The target is a bacterial winged helix-turn-helix transcriptional regulator.

Target sequence: MADLDYEKMSGFFKALGNPTRLRIVKELTEGEKCVGEVESSIRVSQANVSQHLTILKAHGIVDCRKEGNARCYYLRQTDLIKKILKLIESKEA

Starting nanobody, numbered sequentially rather than by an antibody scheme: QVQLVESGGGLVQAGDSLRLSCAASGRTSSLRVMAWFRQAPGKEREFVAAIRLRVGITYYADSVRGRFTISKDNAKNTVNLRMNSLKSEDTAIYYCAAAKSFYFERLVSEEAYDYWGQGTQVTVSS

A model of the two together, with the target as the first chain:
Amino acid sequence: MADLDYEKMSGFFKALGNPTRLRIVKELTEGEKCVGEVESSIRVSQANVSQHLTILKAHGIVDCRKEGNARCYYLRQTDLIKKILKLIESKEA
Amino acid sequence: QVQLVESGGGLVQAGDSLRLSCAASGRTSSLRVMAWFRQAPGKEREFVAAIRLRVGITYYADSVRGRFTISKDNAKNTVNLRMNSLKSEDTAIYYCAAAKSFYFERLVSEEAYDYWGQGTQVTVSS
Repeated sequence: MADLDYEKMSGFFKALGNPTRLRIVKELTEGEKCVGEVESSIRVSQANVSQHLTILKAHGIVDCRKEGNARCYYLRQTDLIKKILKLIESKEA
Repeated sequence: QVQLVESGGGLVQAGDSLRLSCAASGRTSSLRVMAWFRQAPGKEREFVAAIRLRVGITYYADSVRGRFTISKDNAKNTVNLRMNSLKSEDTAIYYCAAAKSFYFERLVSEEAYDYWGQGTQVTVSS
């Protein structure tokens, strides 16, 4: 059994460890969304949303598809993210 | 719950234009995409066009690109399909579909859509 890559795992958790990025990730559990759609849903500026999506992409959490002049994002591991969020939400009770 | 009602079908001649409309009612604010599919006699239902409601991005099957235009009218919760230069092979029942989530890789799959209309017949004679 190979050893865990703690640097990669740490980066994954650090990328999720931000209130705005958690809100973005939650939005993307409901399907692919372009930057403007995410901005509207969480009411954060487009520049701010783009910066956070770049961080999430760099850590392999989201990926990007270009659609004309728009960039649209989706989760790479939707089921994993949904399970993480569900576990965290159940602990807050 | 969302209900979809198509209208605008009919009998036309090859080369003519026709405009289909799909009126959405109910909890329409949750919708992210609306699309048109069609089913010709003896064939499987196939994707025609779609529009992402929040961003206005449109998609077309290759067979209709350049001839058909999908658009939305937010004031009436209506999506329209303008069909120009109609051909006999465009003869089909046209169905409106809608979904609460958008997935690009499933865009042309019937399974991606949560709501369906009853369809409207378009017949193109030569």

Every structure and every effect on binding described here comes from calculation, not from experiment.

The first design makes two substitutions in the nanobody's CDR2, R52W and I57F. In the parent, the best design so far, Arg52 forms salt bridges with target Glu32 and Glu37, hydrogen bonds to the Glu32 backbone and lies near target Arg65. Ile57 rests against target Glu67. Predicted binding is much weaker, and no reliable pose emerges. The aromatic rings add bulk, and tryptophan cannot replace the charge pairing, so either substitution could be responsible.

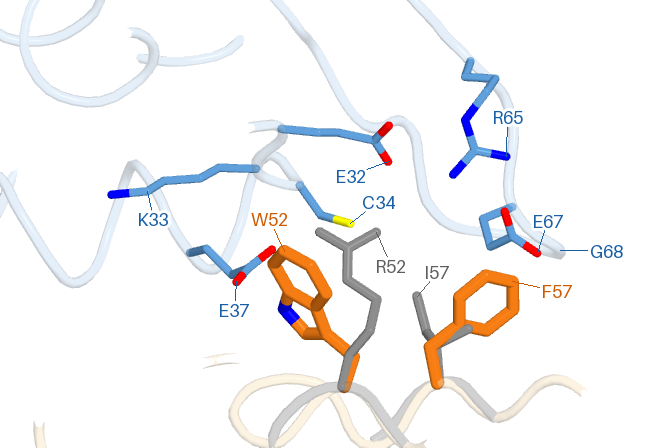
R52W and I57F laid onto the parent's pose near Glu32, Glu37 and Glu67, with old side chains gray, new ones orange and target residues blue. Each close-up shows one of several predicted models, with close polar atoms joined by dashes; the description keeps to bonds found in a majority of the models.

At the same positions, R52N replaces the arginine that bridges target Glu32 and Glu37, and I57R replaces the isoleucine beside target Glu67. The calculation strongly disfavors the pair and cannot place the binder with confidence. Asparagine is short and neutral, and a positive charge at position 57 apparently cannot stand in for the one removed at 52.

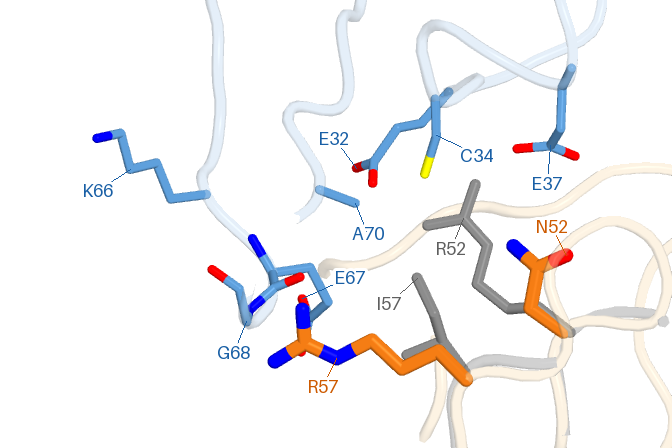
R52N and I57R on the parent's pose, with target Glu32, Glu37 and Glu67.

R52M again exchanges the salt-bridging arginine, this time together with F102S in CDR3. Phe102 lies against target Glu32, and their backbones are hydrogen bonded. The modelled interface deteriorates sharply, leaving no dependable pose. Methionine offers length without charge and serine has little surface to pack with, so the hold on Glu32 probably suffers from both sides.

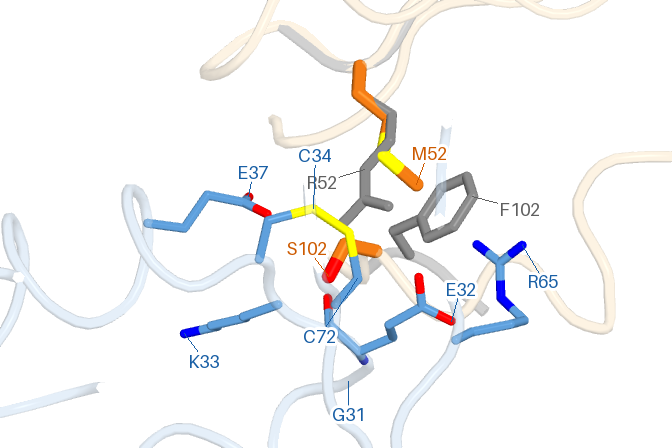
R52M and F102S superimposed on the parent's pose around target Glu32 and Glu37.

V55D changes a CDR2 valine that touches target Cys34 and Glu37, while L107F changes a CDR3 leucine with no persistent target contact. Together they are predicted to destabilize the complex greatly, and the binder's position becomes uncertain. Repulsion between the new aspartate and Glu37 is plausible, although the phenylalanine may also contribute.

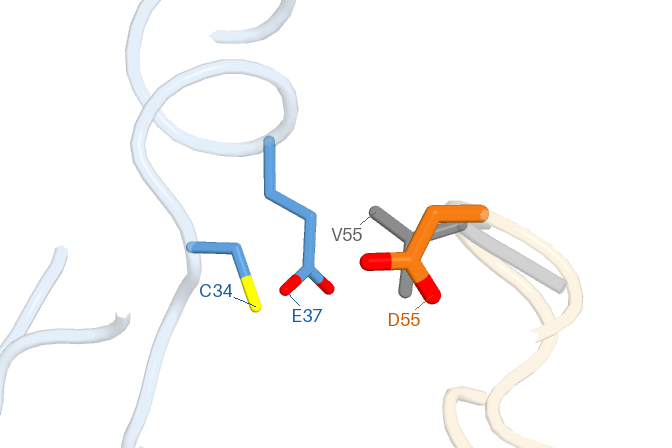
V55D on the parent's pose, beside target Cys34 and Glu37.

The next design combines R32V with V55A. The binder's Arg32, in CDR1, forms a salt bridge with target Glu37 but also presses against the similarly charged Lys33 of the target. Val55 contacts target Cys34 and Glu37. Predicted binding becomes far weaker, with no trustworthy pose. Both replacements are smaller, which may leave the surface around Glu37 poorly covered.

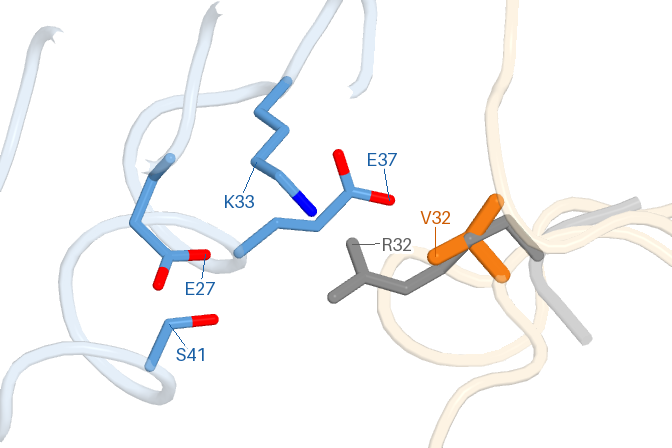
R32V with target Lys33 and Glu37.

L107R and A112G alter two CDR3 residues, neither of which makes lasting contact with the target. The modelled interface improves, and this design becomes the parent. Arg107 and Gly112 make no lasting contact either, so the contacts do not explain the gain. An indirect effect on the loop's shape or the binder's overall charge is possible.

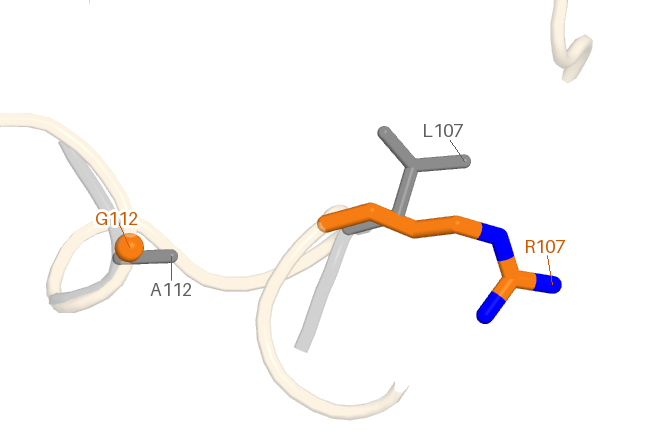
L107R and A112G, with no target residue close enough to be drawn.

With Arg107 and Gly112 carried forward, I57V, F102M and F104A are introduced together. The parent's Ile57 meets target Glu67, Phe102 meets Glu32, and Phe104 in CDR3 lies against Arg65. This combination is heavily disfavored by the calculation, which finds no convincing pose. Trimming a branched side chain and removing two rings probably sacrifices packing across the site, but the individual costs cannot be separated.

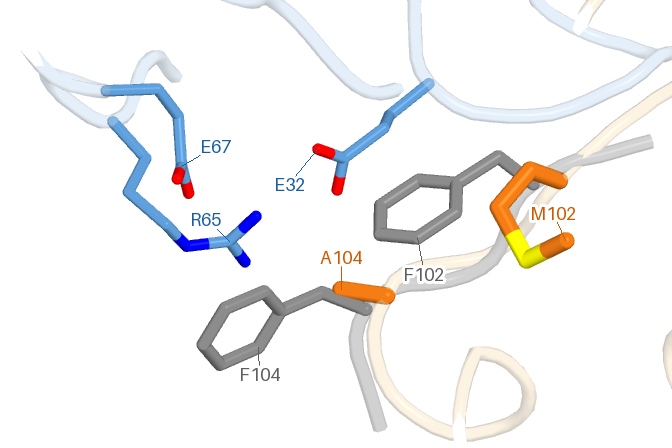
F102M and F104A near target Glu32, Arg65 and Glu67.

Y59L is paired with F102R. In this parent, Tyr59 of CDR2 both contacts and hydrogen bonds to target Glu67, while Phe102 covers target Glu32. The modelled interface deteriorates severely, and no pose is well supported. Leucine lacks the tyrosine's hydroxyl. An arginine might be expected to suit Glu32, but charge complementarity alone does not appear to make up for the lost aromatic residues.

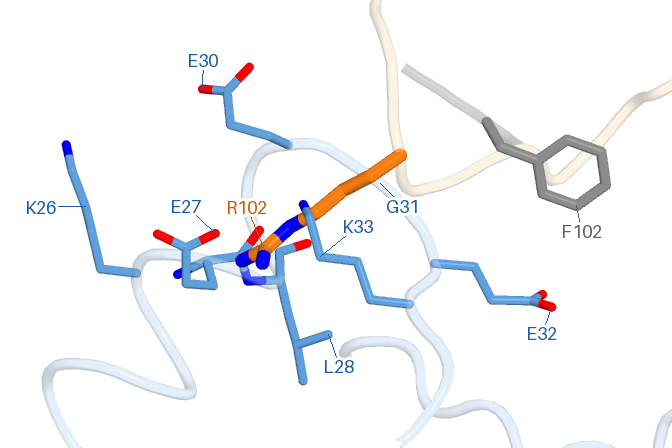
F102R laid onto the parent's pose near target Glu30, Gly31 and Glu32.

R54P replaces a CDR2 arginine lying against target Glu37, and F104I replaces the ring next to target Arg65. The calculation predicts a large destabilization of the complex and gives no reliable placement. Proline restricts the backbone and may distort CDR2. Isoleucine, meanwhile, offers the target's arginine neither an aromatic face nor a hydrogen-bond acceptor.

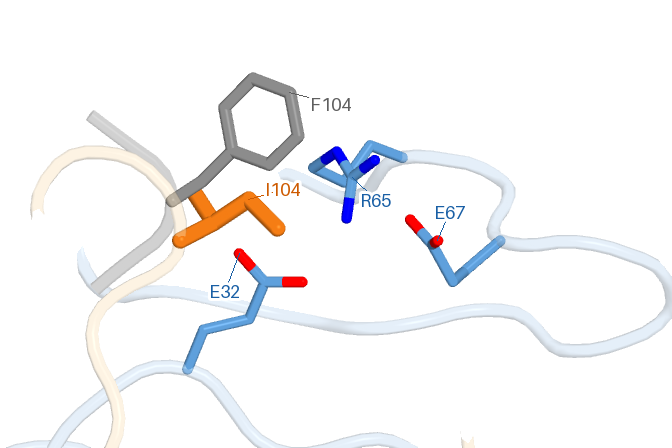
F104I with target Glu32, Arg65 and Glu67.

R52Y, V55N and Y59F all fall in CDR2. On the target, Arg52 pairs with Glu32 and Glu37, Val55 touches Cys34 and Glu37, and Tyr59 hydrogen bonds to Glu67. Much weaker binding is predicted, and the pose is unresolved. The loop gives up a positive charge, a nonpolar side chain and the hydroxyl at 59 at once, and any of these losses could matter.

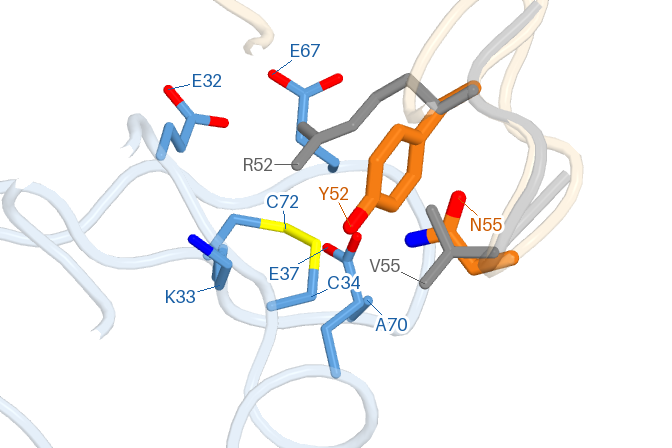
R52Y and V55N on the parent's pose, near target Glu32, Cys34 and Glu37.

R32L, R54K and F104N reach across all three CDRs. The binder's Arg32 sits between target Lys33 and Glu37, Arg54 leans on Glu37, and Phe104 lies against Arg65. Predicted binding is stronger, making this the new parent. Leu32 now packs against Glu37, Lys54 reaches both Glu37 and Ser40 on the same target helix, and Asn104 hydrogen bonds to Arg65 while staying packed against it.

Neighboring binder residues adjust too. Val55 trades target Cys34 for Gly36, Tyr103 adds contact with Glu30 to its contact with Gly31, and Arg52 loses its hydrogen bond to the Glu32 backbone. Relief of repulsion from Lys33 and the new hydrogen bond to Arg65 may outweigh the lost salt bridge from position 32, though no single substitution can be credited.

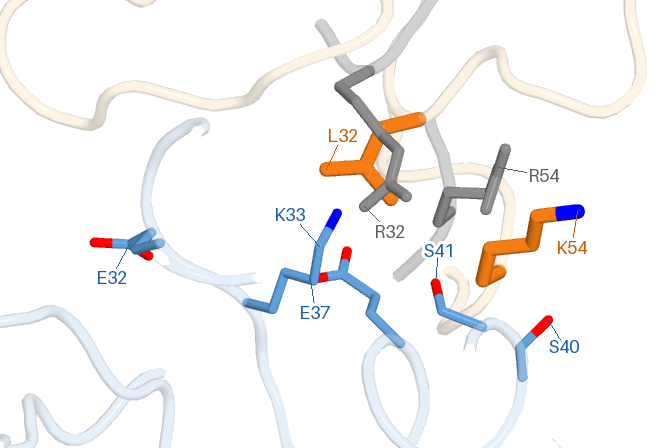
R32L and R54K with target Lys33, Glu37 and Ser40.

On this parent come R52L, S101D and F102P. Arg52 still bridges target Glu32 and Glu37, Ser101 in CDR3 hydrogen bonds to the backbone of target Glu30, and Phe102 pairs backbone to backbone with Glu32. The calculation strongly disfavors the design and settles on no clear pose. Leucine removes a positive charge, aspartate brings a negative one to an acidic loop, and proline has no backbone NH to donate, so each is a plausible liability.

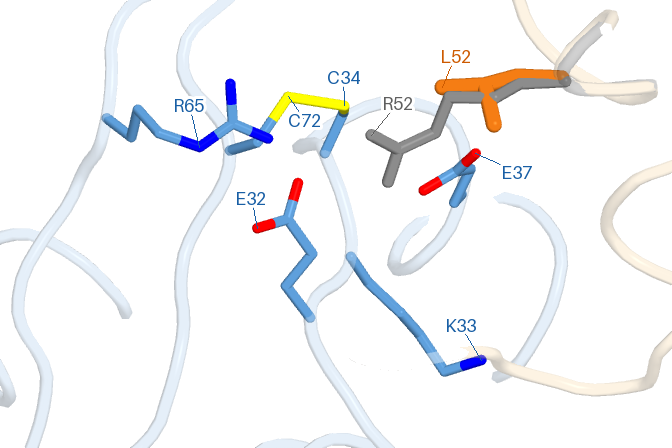
R52L overlaid on the parent's pose near target Glu32, Glu37 and Arg65.

K54L replaces the lysine touching target Glu37 and Ser40, and V108T changes a CDR3 residue with no sustained target contact. Predicted binding is essentially unchanged, and the parent is kept. Leu54 retains Glu37 but not Ser40, Val55 regains target Cys34, and Thr108 makes no steady contact. This suggests that position 54 contributes through packing and does not require a positive charge.

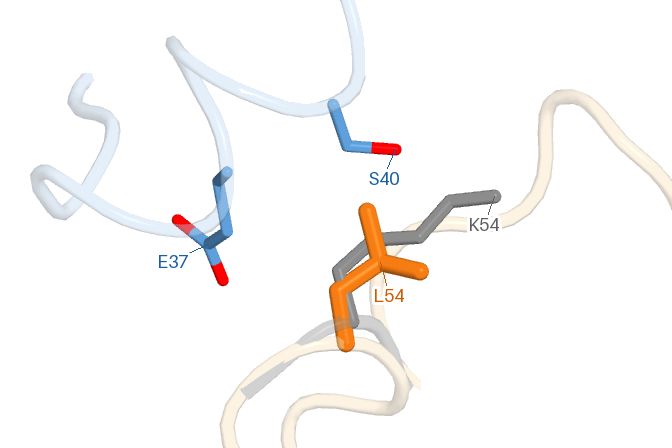
K54L beside target Glu37 and Ser40.

S101K and F102H change the neighbors that hydrogen bond to the target backbone at Glu30 and Glu32. The modelled interface deteriorates markedly. Lys101 rests against Glu30 without the hydrogen bond, and His102 only grazes Glu32, losing the backbone pairing. Asn104 no longer packs against target Arg65, and Arg52 is no longer near that residue. CDR3 seems to loosen from the target loop, a cost that placing lysine next to a glutamate does not repay.

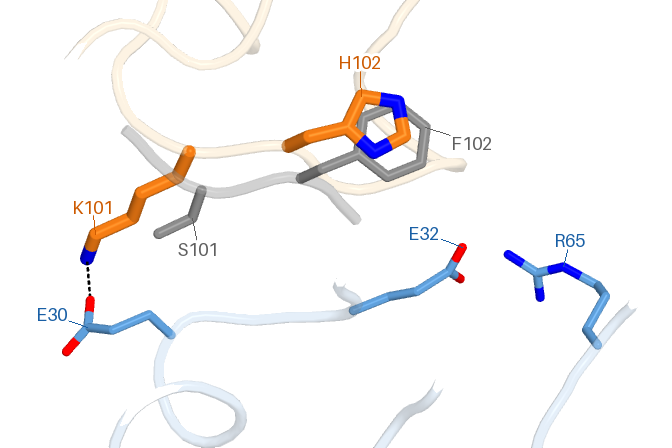
S101K and F102H with target Glu30, Glu32 and Arg65.

R52K, V55I and N104D are each chemically conservative in shape or charge. They replace the arginine bridging target Glu32 and Glu37, the valine against Gly36 and Glu37, and the asparagine bonded to Arg65. The set is predicted to destabilize the complex severely, and no credible pose remains. Lysine may be unable to span the glutamates as arginine's broad guanidinium group does. Isoleucine could also crowd the helix, and aspartate adds negative charge near acidic target residues.

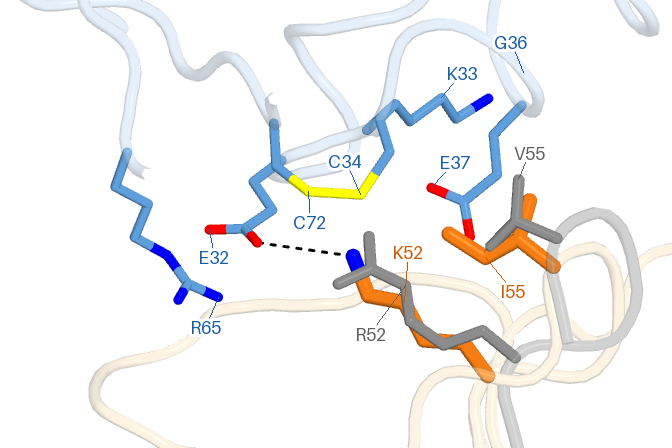
R52K and V55I on the parent's pose, with target Glu32, Gly36 and Glu37.

L32Y replaces the leucine against target Glu37, and F102M replaces the ring over target Glu32. Predicted binding is far weaker. Tyr32 touches target Lys33 and Glu37 and hydrogen bonds to Ser41, while Met102 keeps the backbone hydrogen bond to Glu32 but loses the packing. Arg52 gains contact with target Cys34 and leaves the vicinity of Arg65, and Tyr103 hydrogen bonds to the Glu30 backbone. Added contacts therefore need not mean a better interface. The missing phenyl ring is a likely cause, though the bulkier Tyr32 may share the blame.

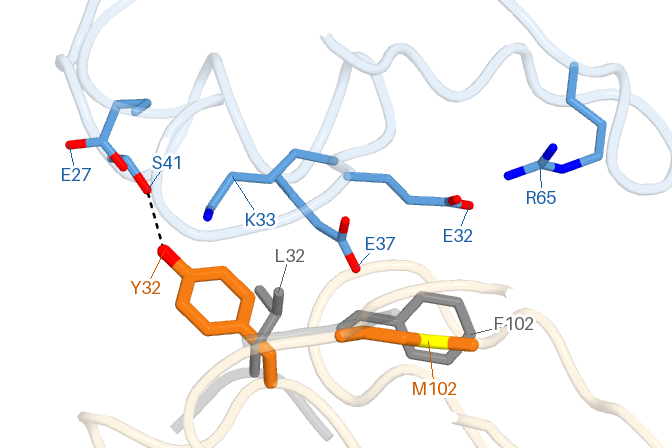
L32Y and F102M near target Glu32, Lys33, Glu37 and Ser41.

S101T and N104D replace the serine bonded to the target's Glu30 backbone and the asparagine bonded to its Arg65. The pair is disfavored by the calculation. Both new residues still touch those partners, but neither keeps the hydrogen bond, and Asp104 lies close to target Glu67. Aspartate might seem a natural partner for Arg65, yet no salt bridge forms, perhaps because the nearby glutamate repels it. Threonine's extra methyl group may also turn its hydroxyl away from Glu30.

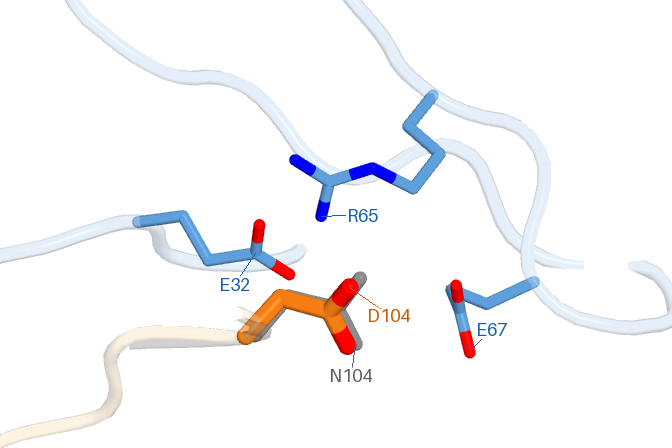
N104D with target Glu32, Arg65 and Glu67.

The best design overall carries R32L, R54K, F104N, L107R and A112G. Its predicted binding is much stronger than that of the starting nanobody, and its modelled interface is of moderate confidence.

Final sequence: QVQLVESGGGLVQAGDSLRLSCAASGRTSSLLVMAWFRQAPGKEREFVAAIRLKVGITYYADSVRGRFTISKDNAKNTVNLRMNSLKSEDTAIYYCAAAKSFYNERRVSEEGYDYWGQGTQVTVSS

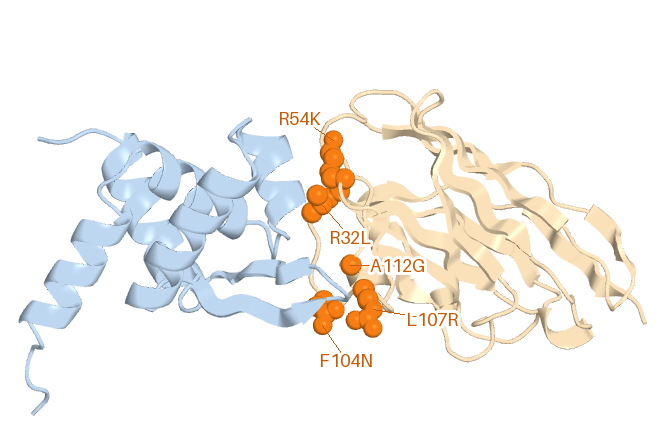
The whole final complex, with the target pale blue, the binder pale orange and side chains that differ from the start shown as orange spheres.

The predictions favor a binder that grips the target's acidic loop and helix through Arg52, Ser101 and Phe102. Position 52 appears to need arginine to bridge target Glu32 and Glu37. Position 101 suits a small hydroxyl side chain at the Glu30 backbone, and position 102 a phenyl ring over Glu32 together with backbone pairing, with Tyr103 alongside. Every design that changes one of these three fares worse in the calculation, although always with other substitutions present.

Against the target helix, the calculation favors leucine at binder position 32, lysine or leucine at 54, and the compact valine at 55. Along the target strands, it favors keeping Ile57 and Tyr59 against Glu67 and offering Arg65 a neutral hydrogen-bonding partner, Asn104. Arg107 and Gly112 are favored as a pair without steady target contact.

The predictions argue against aspartate near the target's glutamates, proline in the contacting loops, and shrinking several packing residues at once. They also suggest that adding a positive charge to this acidic surface is no substitute for preserving close packing and hydrogen bonds to the target's backbone.